# Tuning an antibody against an IstB-like protein

The starting design is an antibody Fv that lies across a mostly helical face of an IstB-like ATP-binding domain-containing protein from Actinomycetes.

Target sequence: MNPTSNALRASLKALRLPGMLETLDARLVQAHGGQLGHLDFLQVLCQDEITRRETVAFQRRLQRAKFEQQVTLVALFTS

Starting design: VH: QVQLQESGAEVMKPGASVKISCKATGYTFLGYTMEWMKQRPGGGLEYIGEIYPLYGSTYYNEKFKGKATFTADTSSNTAYMQLSSLTSEDSAVYYCARGGTAADYWGQGTTLTVSS VL: DIELTQSPATLSVTPGDSVSLSCRASQSVDDYLHWYQQKSHEPPRLLIKYALLLESGIPSRFSGSGSGTDFTLSINSVETEDFGMYFCGQSAGWTNTFGGGTKLEIK

Predicted starting complex, target first:
């Protein structure tokens, strides 16, 4: 068992970084295979969380825009 | 194509132990956690815990500590859950699922019946 | 543990109706709330992760909304294949938990 891996997962959970948790093991496989150095590993893990957040934020903006359009149409037809 | 194949249904007597297998194909086994869930009659789902095959690390829901034990065989891409000291309360369908955050692929389920 | 409360327990509808299913968390789960569908005699299937991201292959009539503690799964124009159980699940807390489910059944 690798106690550092458990501590890292606990830290990511406590910090609420599920984008990092989701890909952590896949990125570790890449690092074990020599495909990623330490800085590259950290950078891509951070980017995974950033990408998740941007994807969710984009979807929320899209839903907000659709809702505002719908509310405007209802107000026009019910006034 | 991601596929999780569980072992077949089991009928066991109280006090026995059982080991349920979950063979993974179609993805890098070491790159994902394997989660285990219990579904009792009536439909409720309970998370039992998970294993991280890369290091063999495990996490157990406190309710299942001492009941469930997870292992993985990385040479056969197979995860295992052993349930010990079986009682009628352990009668349920047990699922393995590929995790990480959301459980995106599920096994077909293993029905366990514990009866005297 | 973070408790998830789903309501209603049962929704009886006719194909073509639009419905909303509620999931409420006992404490904030941010957007780490996922929706699953389970048809009779089948394993659950992931529909939506992170509250609003539709999984590949899931019809666009499904959508999710909410954050924090209050979440909704919406089905626009229910089809006959949509009947079954719907669960929410959270991955924010130390231990994952699921809601009790909502049964969507034909009226």
């Amino acid at each position: 068992m690798n106690p550092t891996s458990n501590a890292l997962r606990a830290s990511l959970k406590a910090l609420r970084l599920p984008g990092m948790l989701e890909t952590l093991d896949a990125r570790l496989v890449q690092a074990h295979g020599g495909q990623l150095g330490h800085l590259d590993f950290l950078q891509v893990l951070c980017q995974d969380e950033i990408t998740r957040r941007e994807t969710v934020a984009f979807q929320r903006r899209l839903q907000r825009a659709k809702f505002e359009q719908q509310v405007t149409l209802v107000a026009l037809f019910t006034s | 194509q991601v596929q999780l194949q569980e072992s077949g249904a089991e009928v066991m007597k109280p006090g026995a132990s059982v080991k349920i297998s979950c063979k993974a194909t179609g993805y890098t086994f070491l790159g994902y956690t394997m989660e285990w869930m219990k579904q009792r009659p009536g439909g409720g789902l309970e998370y039992i815990g998970e294993i991280y095959p890369l290091y063999g690390s495990t996490y157990y829901n406190e309710k299942f500590k001492g009941k469930a034990t997870f292992t993985a065989d990385t040479s056969s891409n197979t995860a295992y859950m052993q349930l010990s000291s079986l009682t009628s309360e352990d009668s349920a369908v047990y699922y393995c699922a590929r995790g990480g955050t959301a459980a995106d692929y599920w096994g077909q389920g293993t029905t366990l019946t514990v009866s005297s | 543990d973070i408790e998830l409360t789903q309501s209603p327990a049962t929704l009886s509808v006719t194909p073509g109706d639009s419905v909303s299913l509620s999931c409420r968390a006992s404490q904030s789960v941010d957007d780490y709330l996922h929706w699953y569908q389970q048809k009779s005699h089948e394993p659950p299937r992931l529909l939506i992760k992170y509250a609003l991201l539709l999984e590949s292959g899931i019809p666009s009539r499904f959508s999710g909304s909410g954050s924090g503690t209050d979440f909704t799964l919406s089905i626009n124009s229910v089809e006959t294949e949509d009947f079954g159980m719907y669960f929410c699940g959270q991955s924010a807390g130390w231990t994952n938990t699921f809601g009790g489910g909502t049964k969507l059944e034909i009226k």

Antibody residues carry H: for the heavy chain or L: for the light chain, numbered sequentially along each; unprefixed residues belong to the target. All structures and binding outcomes here come from computation, with nothing measured.

The light chain makes most of the contacts. L:Asp30 and L:Asp31 form salt bridges with Arg16 and Arg52, L:Lys49 pairs with Glu22, and CDR-L2 rests on the helix running from Arg52 to Arg60. CDR-L3 meets Ala10, Lys13 and Arg16. On the heavy chain, CDR-H2 reaches the N-terminal helix and tucks H:Leu54 against Leu28, Val29 and His32.

Each mutant is built on, and compared with, the best design so far, called the template.

## L:N96D

L:Asn96 in CDR-L3 only grazes Lys13, and L:N96D puts a negative charge there. Predicted affinity decreases sharply, and the mutant has no reliable binding pose. Aspartate looks like a natural partner for lysine, so the contacts offer no explanation.

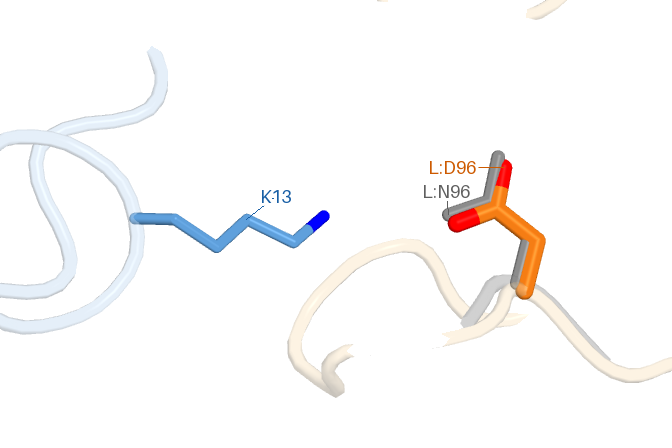
L:N96D overlaid on the template's pose near Lys13, with the old side chain gray, the new one orange and target residues blue. Throughout, dashed lines are the polar contacts of just the one model drawn; the discussion ignores those that don't recur across predictions.

## H:P53L and L:W94I

H:P53L replaces a CDR-H2 proline with no stable target contact, while L:W94I shrinks the tryptophan lying on Ala10. The predicted effect is positive, and this mutant becomes the template.

L:Ile94 touches both Ala10 and Lys13. H:Leu53 stays off the target, but nearby the H:Thr58 backbone gains a hydrogen bond to Asn6, and H:Tyr55 leaves Ser5 and His32. A resettled CDR-H2 or a snugger fit for isoleucine could be responsible; the two changes cannot be separated.

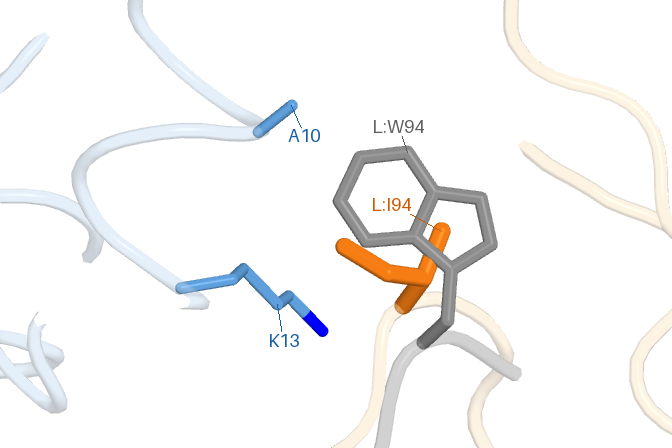
L:W94I beside Ala10 and Lys13.

## L:N96D on the new template

L:Asn96 now hydrogen-bonds to Lys13, and L:N96D is tried in this setting. It scores below the template and is dropped.

The aspartate does form a salt bridge with Lys13, but H:Ser57 loses its hydrogen bond to Asn6. Stripping water from a charged group is costly, so the ion pair may offer little over the neutral bond it replaces.

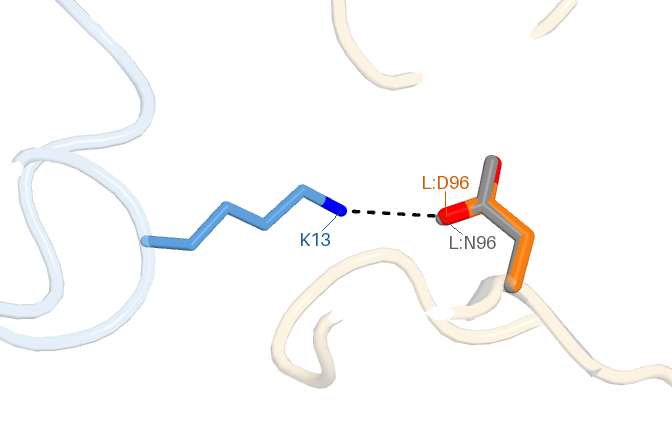
L:N96D next to Lys13.

## H:Y52A, L:Y32V and L:N96D

H:Y52A removes a ring that lies against Arg9. L:Y32V removes another, which contacts Arg16, Pro18 and Arg52 and hydrogen-bonds to both Arg52 and the Arg16 backbone. L:N96D again replaces the partner of Lys13.

The combination is predicted to be strongly deleterious, with no dependable pose. Losing two large side chains might leave too little support, but this mutant cannot single out a cause.

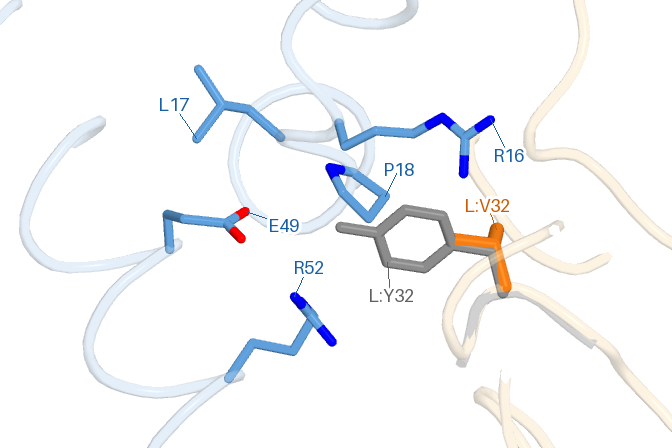
L:Y32V on the template's pose, near Arg16, Pro18 and Arg52.

## L:Y32W and L:K49H

L:Y32W enlarges the ring among Arg16, Pro18 and Arg52, and L:K49H replaces the framework lysine paired with Glu22. The mutant scores far below the template, and its placement is uncertain. Histidine is shorter than lysine and mostly uncharged, so it probably cannot keep the salt bridge. Tryptophan may also crowd its neighbors.

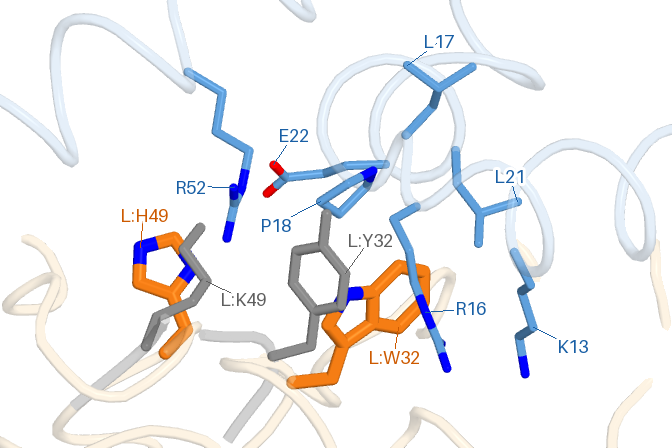
L:Y32W and L:K49H with Arg16, Pro18, Glu22 and Arg52.

## H:L30W

H:Leu30 in CDR-H1 brushes Asp25 and Val29. With H:L30W, predicted affinity decreases steeply and no convincing complex emerges. Such light contacts explain little, though the bulky indole may disturb the loop.

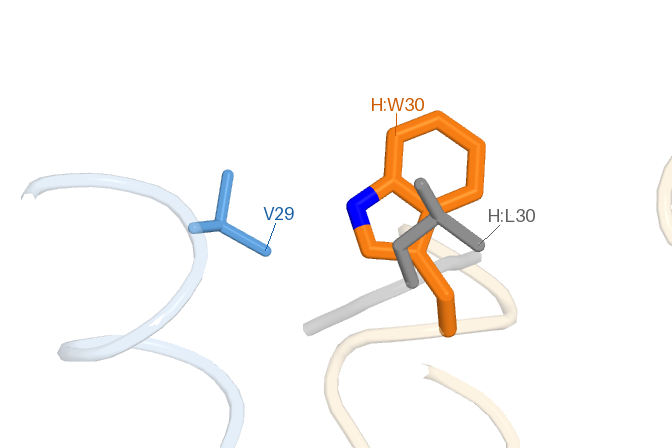
H:L30W near Val29.

## L:L52D

L:Leu52 in CDR-L2 rests against Gln59 and Arg60, and L:L52D trades it for an acid. The predicted effect is strongly negative, leaving no trustworthy pose. Despite the positive charge on Arg60, this spot probably suits a nonpolar group that covers the carbon stems of those long side chains.

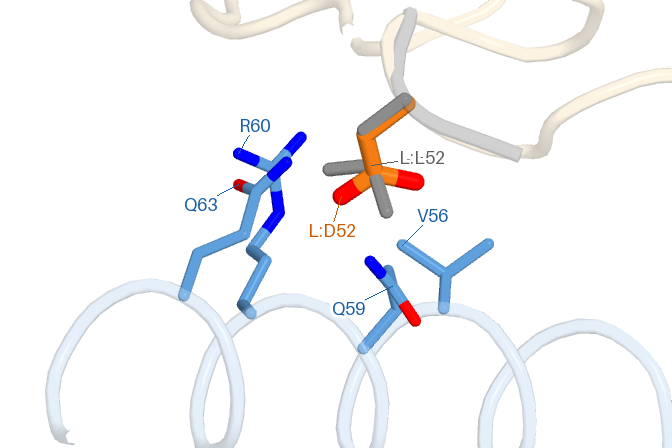
L:L52D on the template's pose, facing Val56, Gln59, Arg60 and Gln63.

## H:L30K, H:G31Q and H:Y52E

H:L30K alters the leucine near Asp25 and Val29, H:G31Q adds a side chain where the backbone bonds to Ala26, and H:Y52E puts an acid in place of the ring on Arg9.

Together they are predicted to be highly deleterious, and the binding mode is unresolved. Three long polar side chains may cost more to bury than any new charge pairs repay.

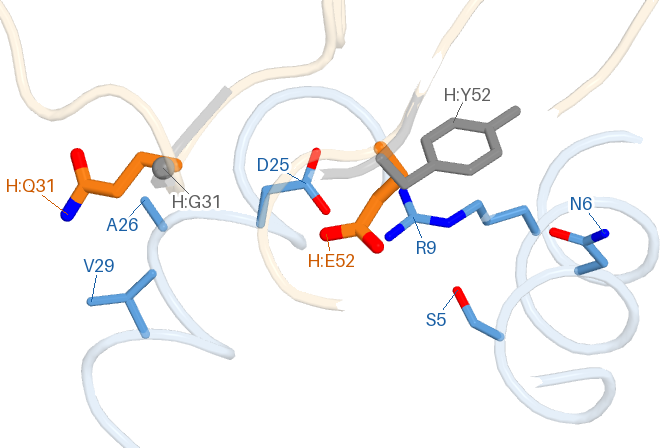
H:Y52E and H:G31Q on the template's pose, near Arg9, Asp25, Ala26 and Val29.

## H:Y52A, H:D104S and L:N96D

H:Y52A trims the ring on Arg9, and L:N96D charges the residue bonded to Lys13. They are joined by H:D104S, at a CDR-H3 position with no lasting target contact. Predicted affinity increases, and all three enter the template.

H:Ala52 still reaches Arg9, L:Asp96 forms a salt bridge with Lys13, and H:Ser104 remains off the target. H:Ser57 loses Asn6, and L:Ile94 loses Ala10. These contacts hardly explain the gain, but since L:N96D alone scored lower, one or both heavy-chain changes seem to be needed.

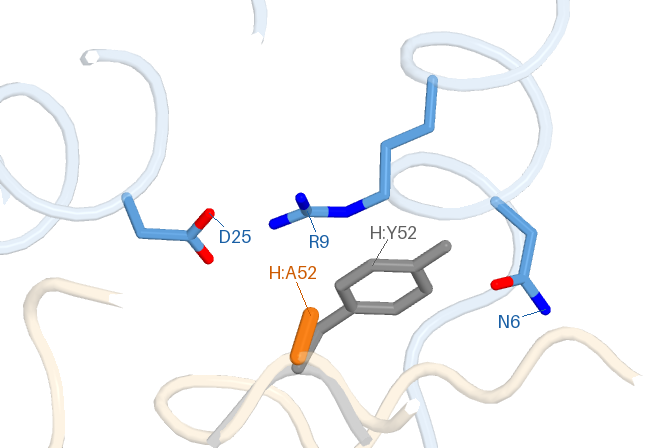
H:Y52A with Asn6, Arg9 and Asp25.

## L:D31V

L:Asp31 in CDR-L1 holds a salt bridge with Arg52. Swapping it for valine, L:D31V, has a large negative predicted effect.

Valine only skims Arg52 and Arg60. H:Thr101 picks up Pro18, but L:Ser28 and L:Ala92 both lose Arg16. The salt bridge probably helps seat the surrounding loops as well as offsetting the arginine's charge.

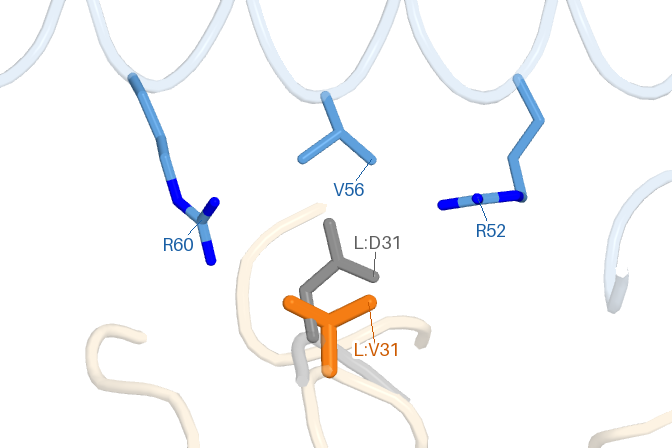
L:D31V near Arg52, Val56 and Arg60.

## H:A52L, H:S57D and L:Y32E

H:A52L adds bulk against Arg9, H:S57D replaces a serine now bonded to Ser5, and L:Y32E puts an acid in place of the ring among Arg16, Pro18 and Arg52.

This mutant scores far below the template and finds no settled pose. Glutamate may be a poor cover for nonpolar Pro18, although either heavy-chain change could be at fault.

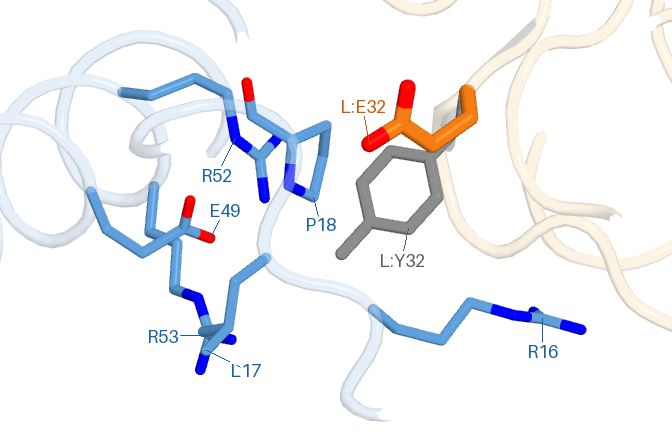
L:Y32E on the template's pose, among Arg16, Pro18, Glu49 and Arg52.

## L:Y32V

Here L:Y32V comes alone, replacing the tyrosine that touches Arg16, Pro18 and Arg52 and bonds to the Arg16 backbone. It is predicted to be beneficial and joins the template.

Valine keeps only the Pro18 contact, while L:Asp30 nestles against Arg16 and L:Ile94 regains Ala10. The smaller side chain may let its neighbors settle closer.

This design differs from the poorly scoring H:Y52A, L:Y32V and L:N96D mutant only by H:D104S. That serine therefore matters in this background, presumably indirectly, since it has no steady contact with the target.

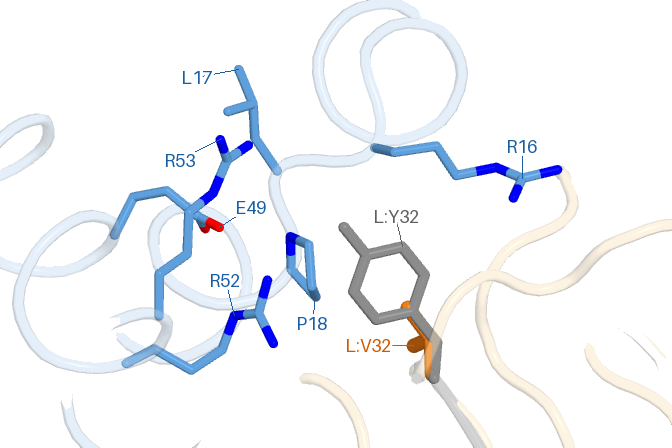
L:Y32V with Arg16, Pro18 and Arg52.

## H:T33P, H:Y55F and L:G93E

H:T33P alters a threonine that grazes Arg9 and Asp25. H:Y55F removes the hydroxyl from the ring on Asn2, and L:G93E adds a side chain where the backbone bonds to Lys13. The set is predicted to be neutral, so the template stays.

Proline rests on Asp25, phenylalanine keeps Asn2, and glutamate preserves the backbone bond without adding a salt bridge. L:Leu52 slips off Val56, and L:Ile94 off Ala10. Small gains and losses may cancel.

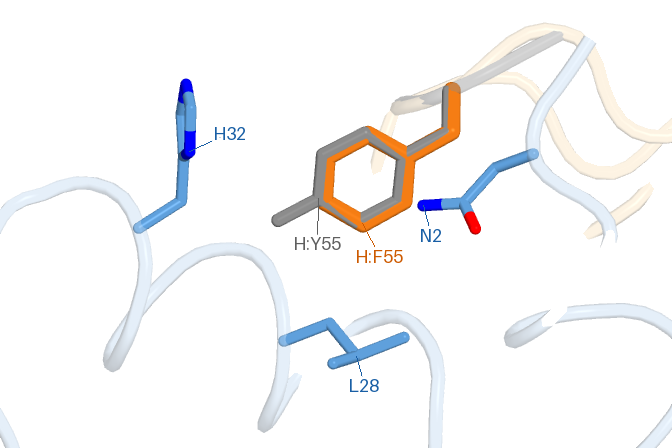
H:Y55F with Asn2, Leu28 and His32.

## L:D96L

L:D96L replaces the aspartate paired with Lys13 by a nonpolar leucine. Predicted affinity is about unchanged, and the change is not kept.

Leucine hardly reaches Lys13, and L:Leu52 loses Val56. The salt bridge appears to contribute little, which fits the lack of benefit when aspartate was introduced alone.

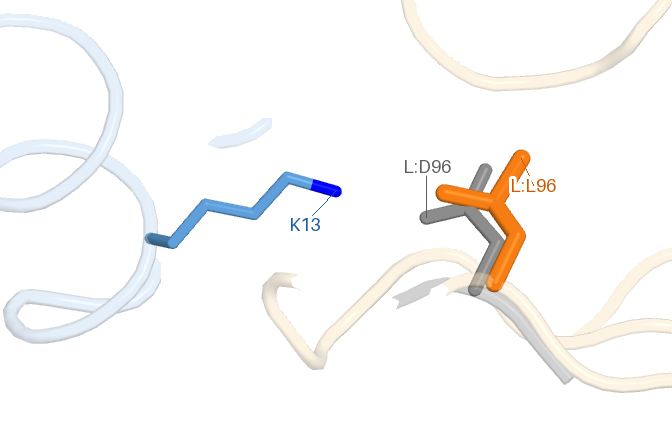
L:D96L beside Lys13.

## H:G31F

H:Gly31 meets Ala26 through a hydrogen bond between backbones, and H:G31F gives it an aromatic ring. The mutant scores level with the template, which is retained.

The bond survives, the ring lies on Ala26 and Val29, and H:Leu30 also settles on Val29. There is evidently room here, but the extra contact brings no predicted reward.

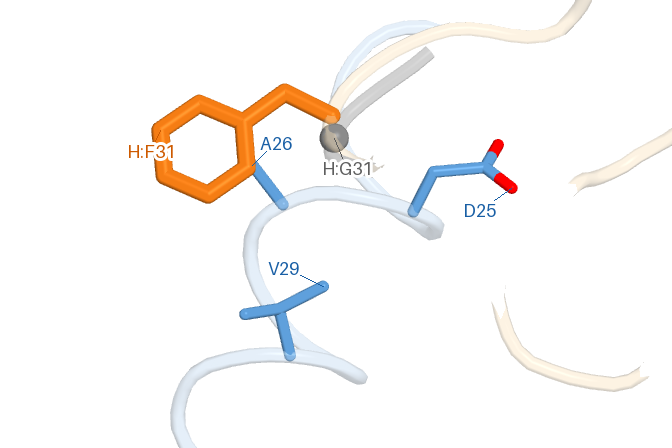
H:G31F near Asp25, Ala26 and Val29.

## L:D31E

L:D31E lengthens the acid paired with Arg52 by one carbon. The predicted effect is neutral, and aspartate stays.

Glutamate keeps the salt bridge and also touches Val56. Set beside the valine result, this suggests that charge matters more here than exact length.

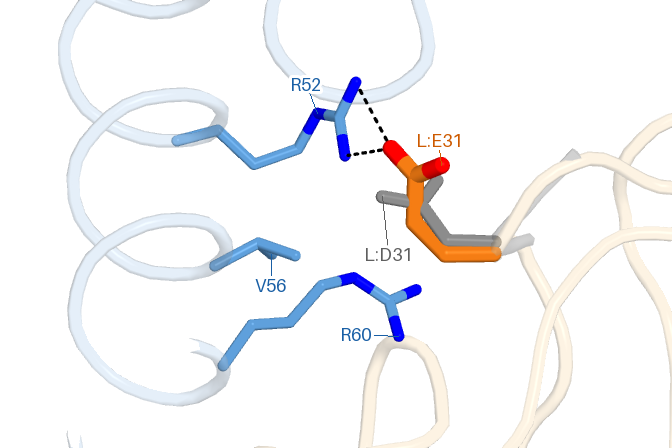
L:D31E with Arg52, Val56 and Arg60.

## L:Y50H and L:A51Y

L:Y50H replaces the CDR-L2 tyrosine that lies on Pro18 and Arg52 and hydrogen-bonds to Glu22. L:A51Y enlarges its neighbor, which just brushes Arg60.

Predicted affinity decreases greatly, and no credible pose remains. Histidine may be too short to reach Glu22, or the new tyrosine too large to fit against the helix.

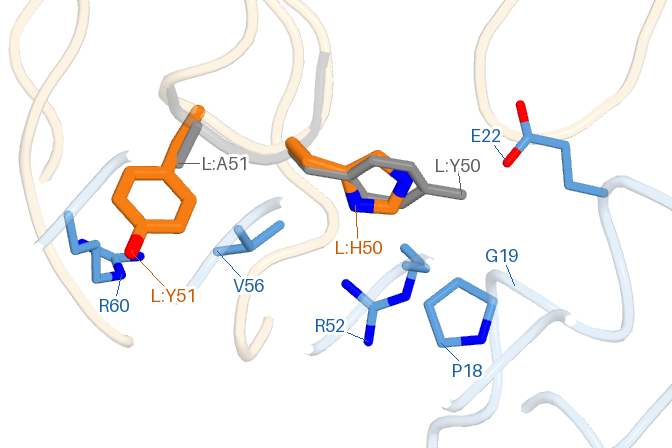
L:Y50H and L:A51Y on the template's pose, near Pro18, Glu22, Arg52 and Arg60.

## What this target wants

The best design is the template completed by L:Y32V. It carries H:Y52A, H:P53L, H:D104S, L:Y32V, L:W94I and L:N96D, scores far above the start, and has a confidently predicted interface.

Final design: VH: QVQLQESGAEVMKPGASVKISCKATGYTFLGYTMEWMKQRPGGGLEYIGEIALLYGSTYYNEKFKGKATFTADTSSNTAYMQLSSLTSEDSAVYYCARGGTAASYWGQGTTLTVSS VL: DIELTQSPATLSVTPGDSVSLSCRASQSVDDVLHWYQQKSHEPPRLLIKYALLLESGIPSRFSGSGSGTDFTLSINSVETEDFGMYFCGQSAGITDTFGGGTKLEIK

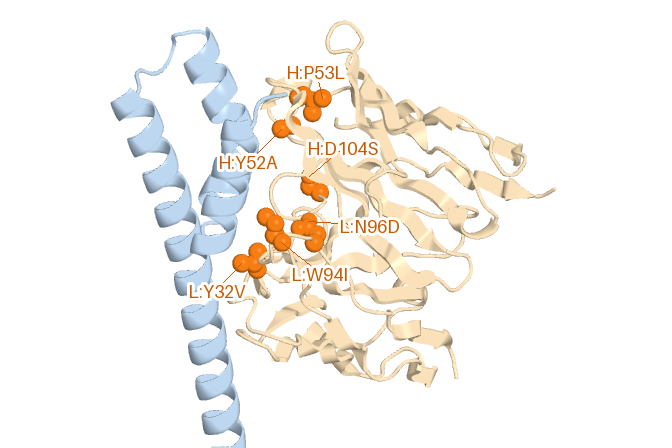
The final complex, with the target pale blue, the binder pale orange and side chains that differ from the start as orange spheres.

The predictions favor an interface carried largely by the light chain. The clearest preferences are an acid at L:31 for Arg52, either aspartate or glutamate, and a nonpolar leucine at L:52 against Val56, Gln59 and Arg60. L:Lys49 and L:Tyr50 around Glu22 also look worth keeping, though each was changed only alongside another residue. L:Asp30 on Arg16, L:Leu53 on Thr55, Val56 and Gln59, and H:Leu54 on Leu28, Val29 and His32 persist in the final model but were never varied.

Compact nonpolar side chains suit L:32 over Pro18 and, less certainly, L:94 over Ala10 and H:52 near Arg9. The valine at L:32 is favored with H:Ser104 present. H:31 accepts phenylalanine, and L:96 can do without its charge in the final design.

The predictions argue against tryptophan at H:30, removing the charge at L:31 and putting an acid at L:52. On this arginine- and lysine-rich surface, a nearby positive charge is not enough reason to add a negative one.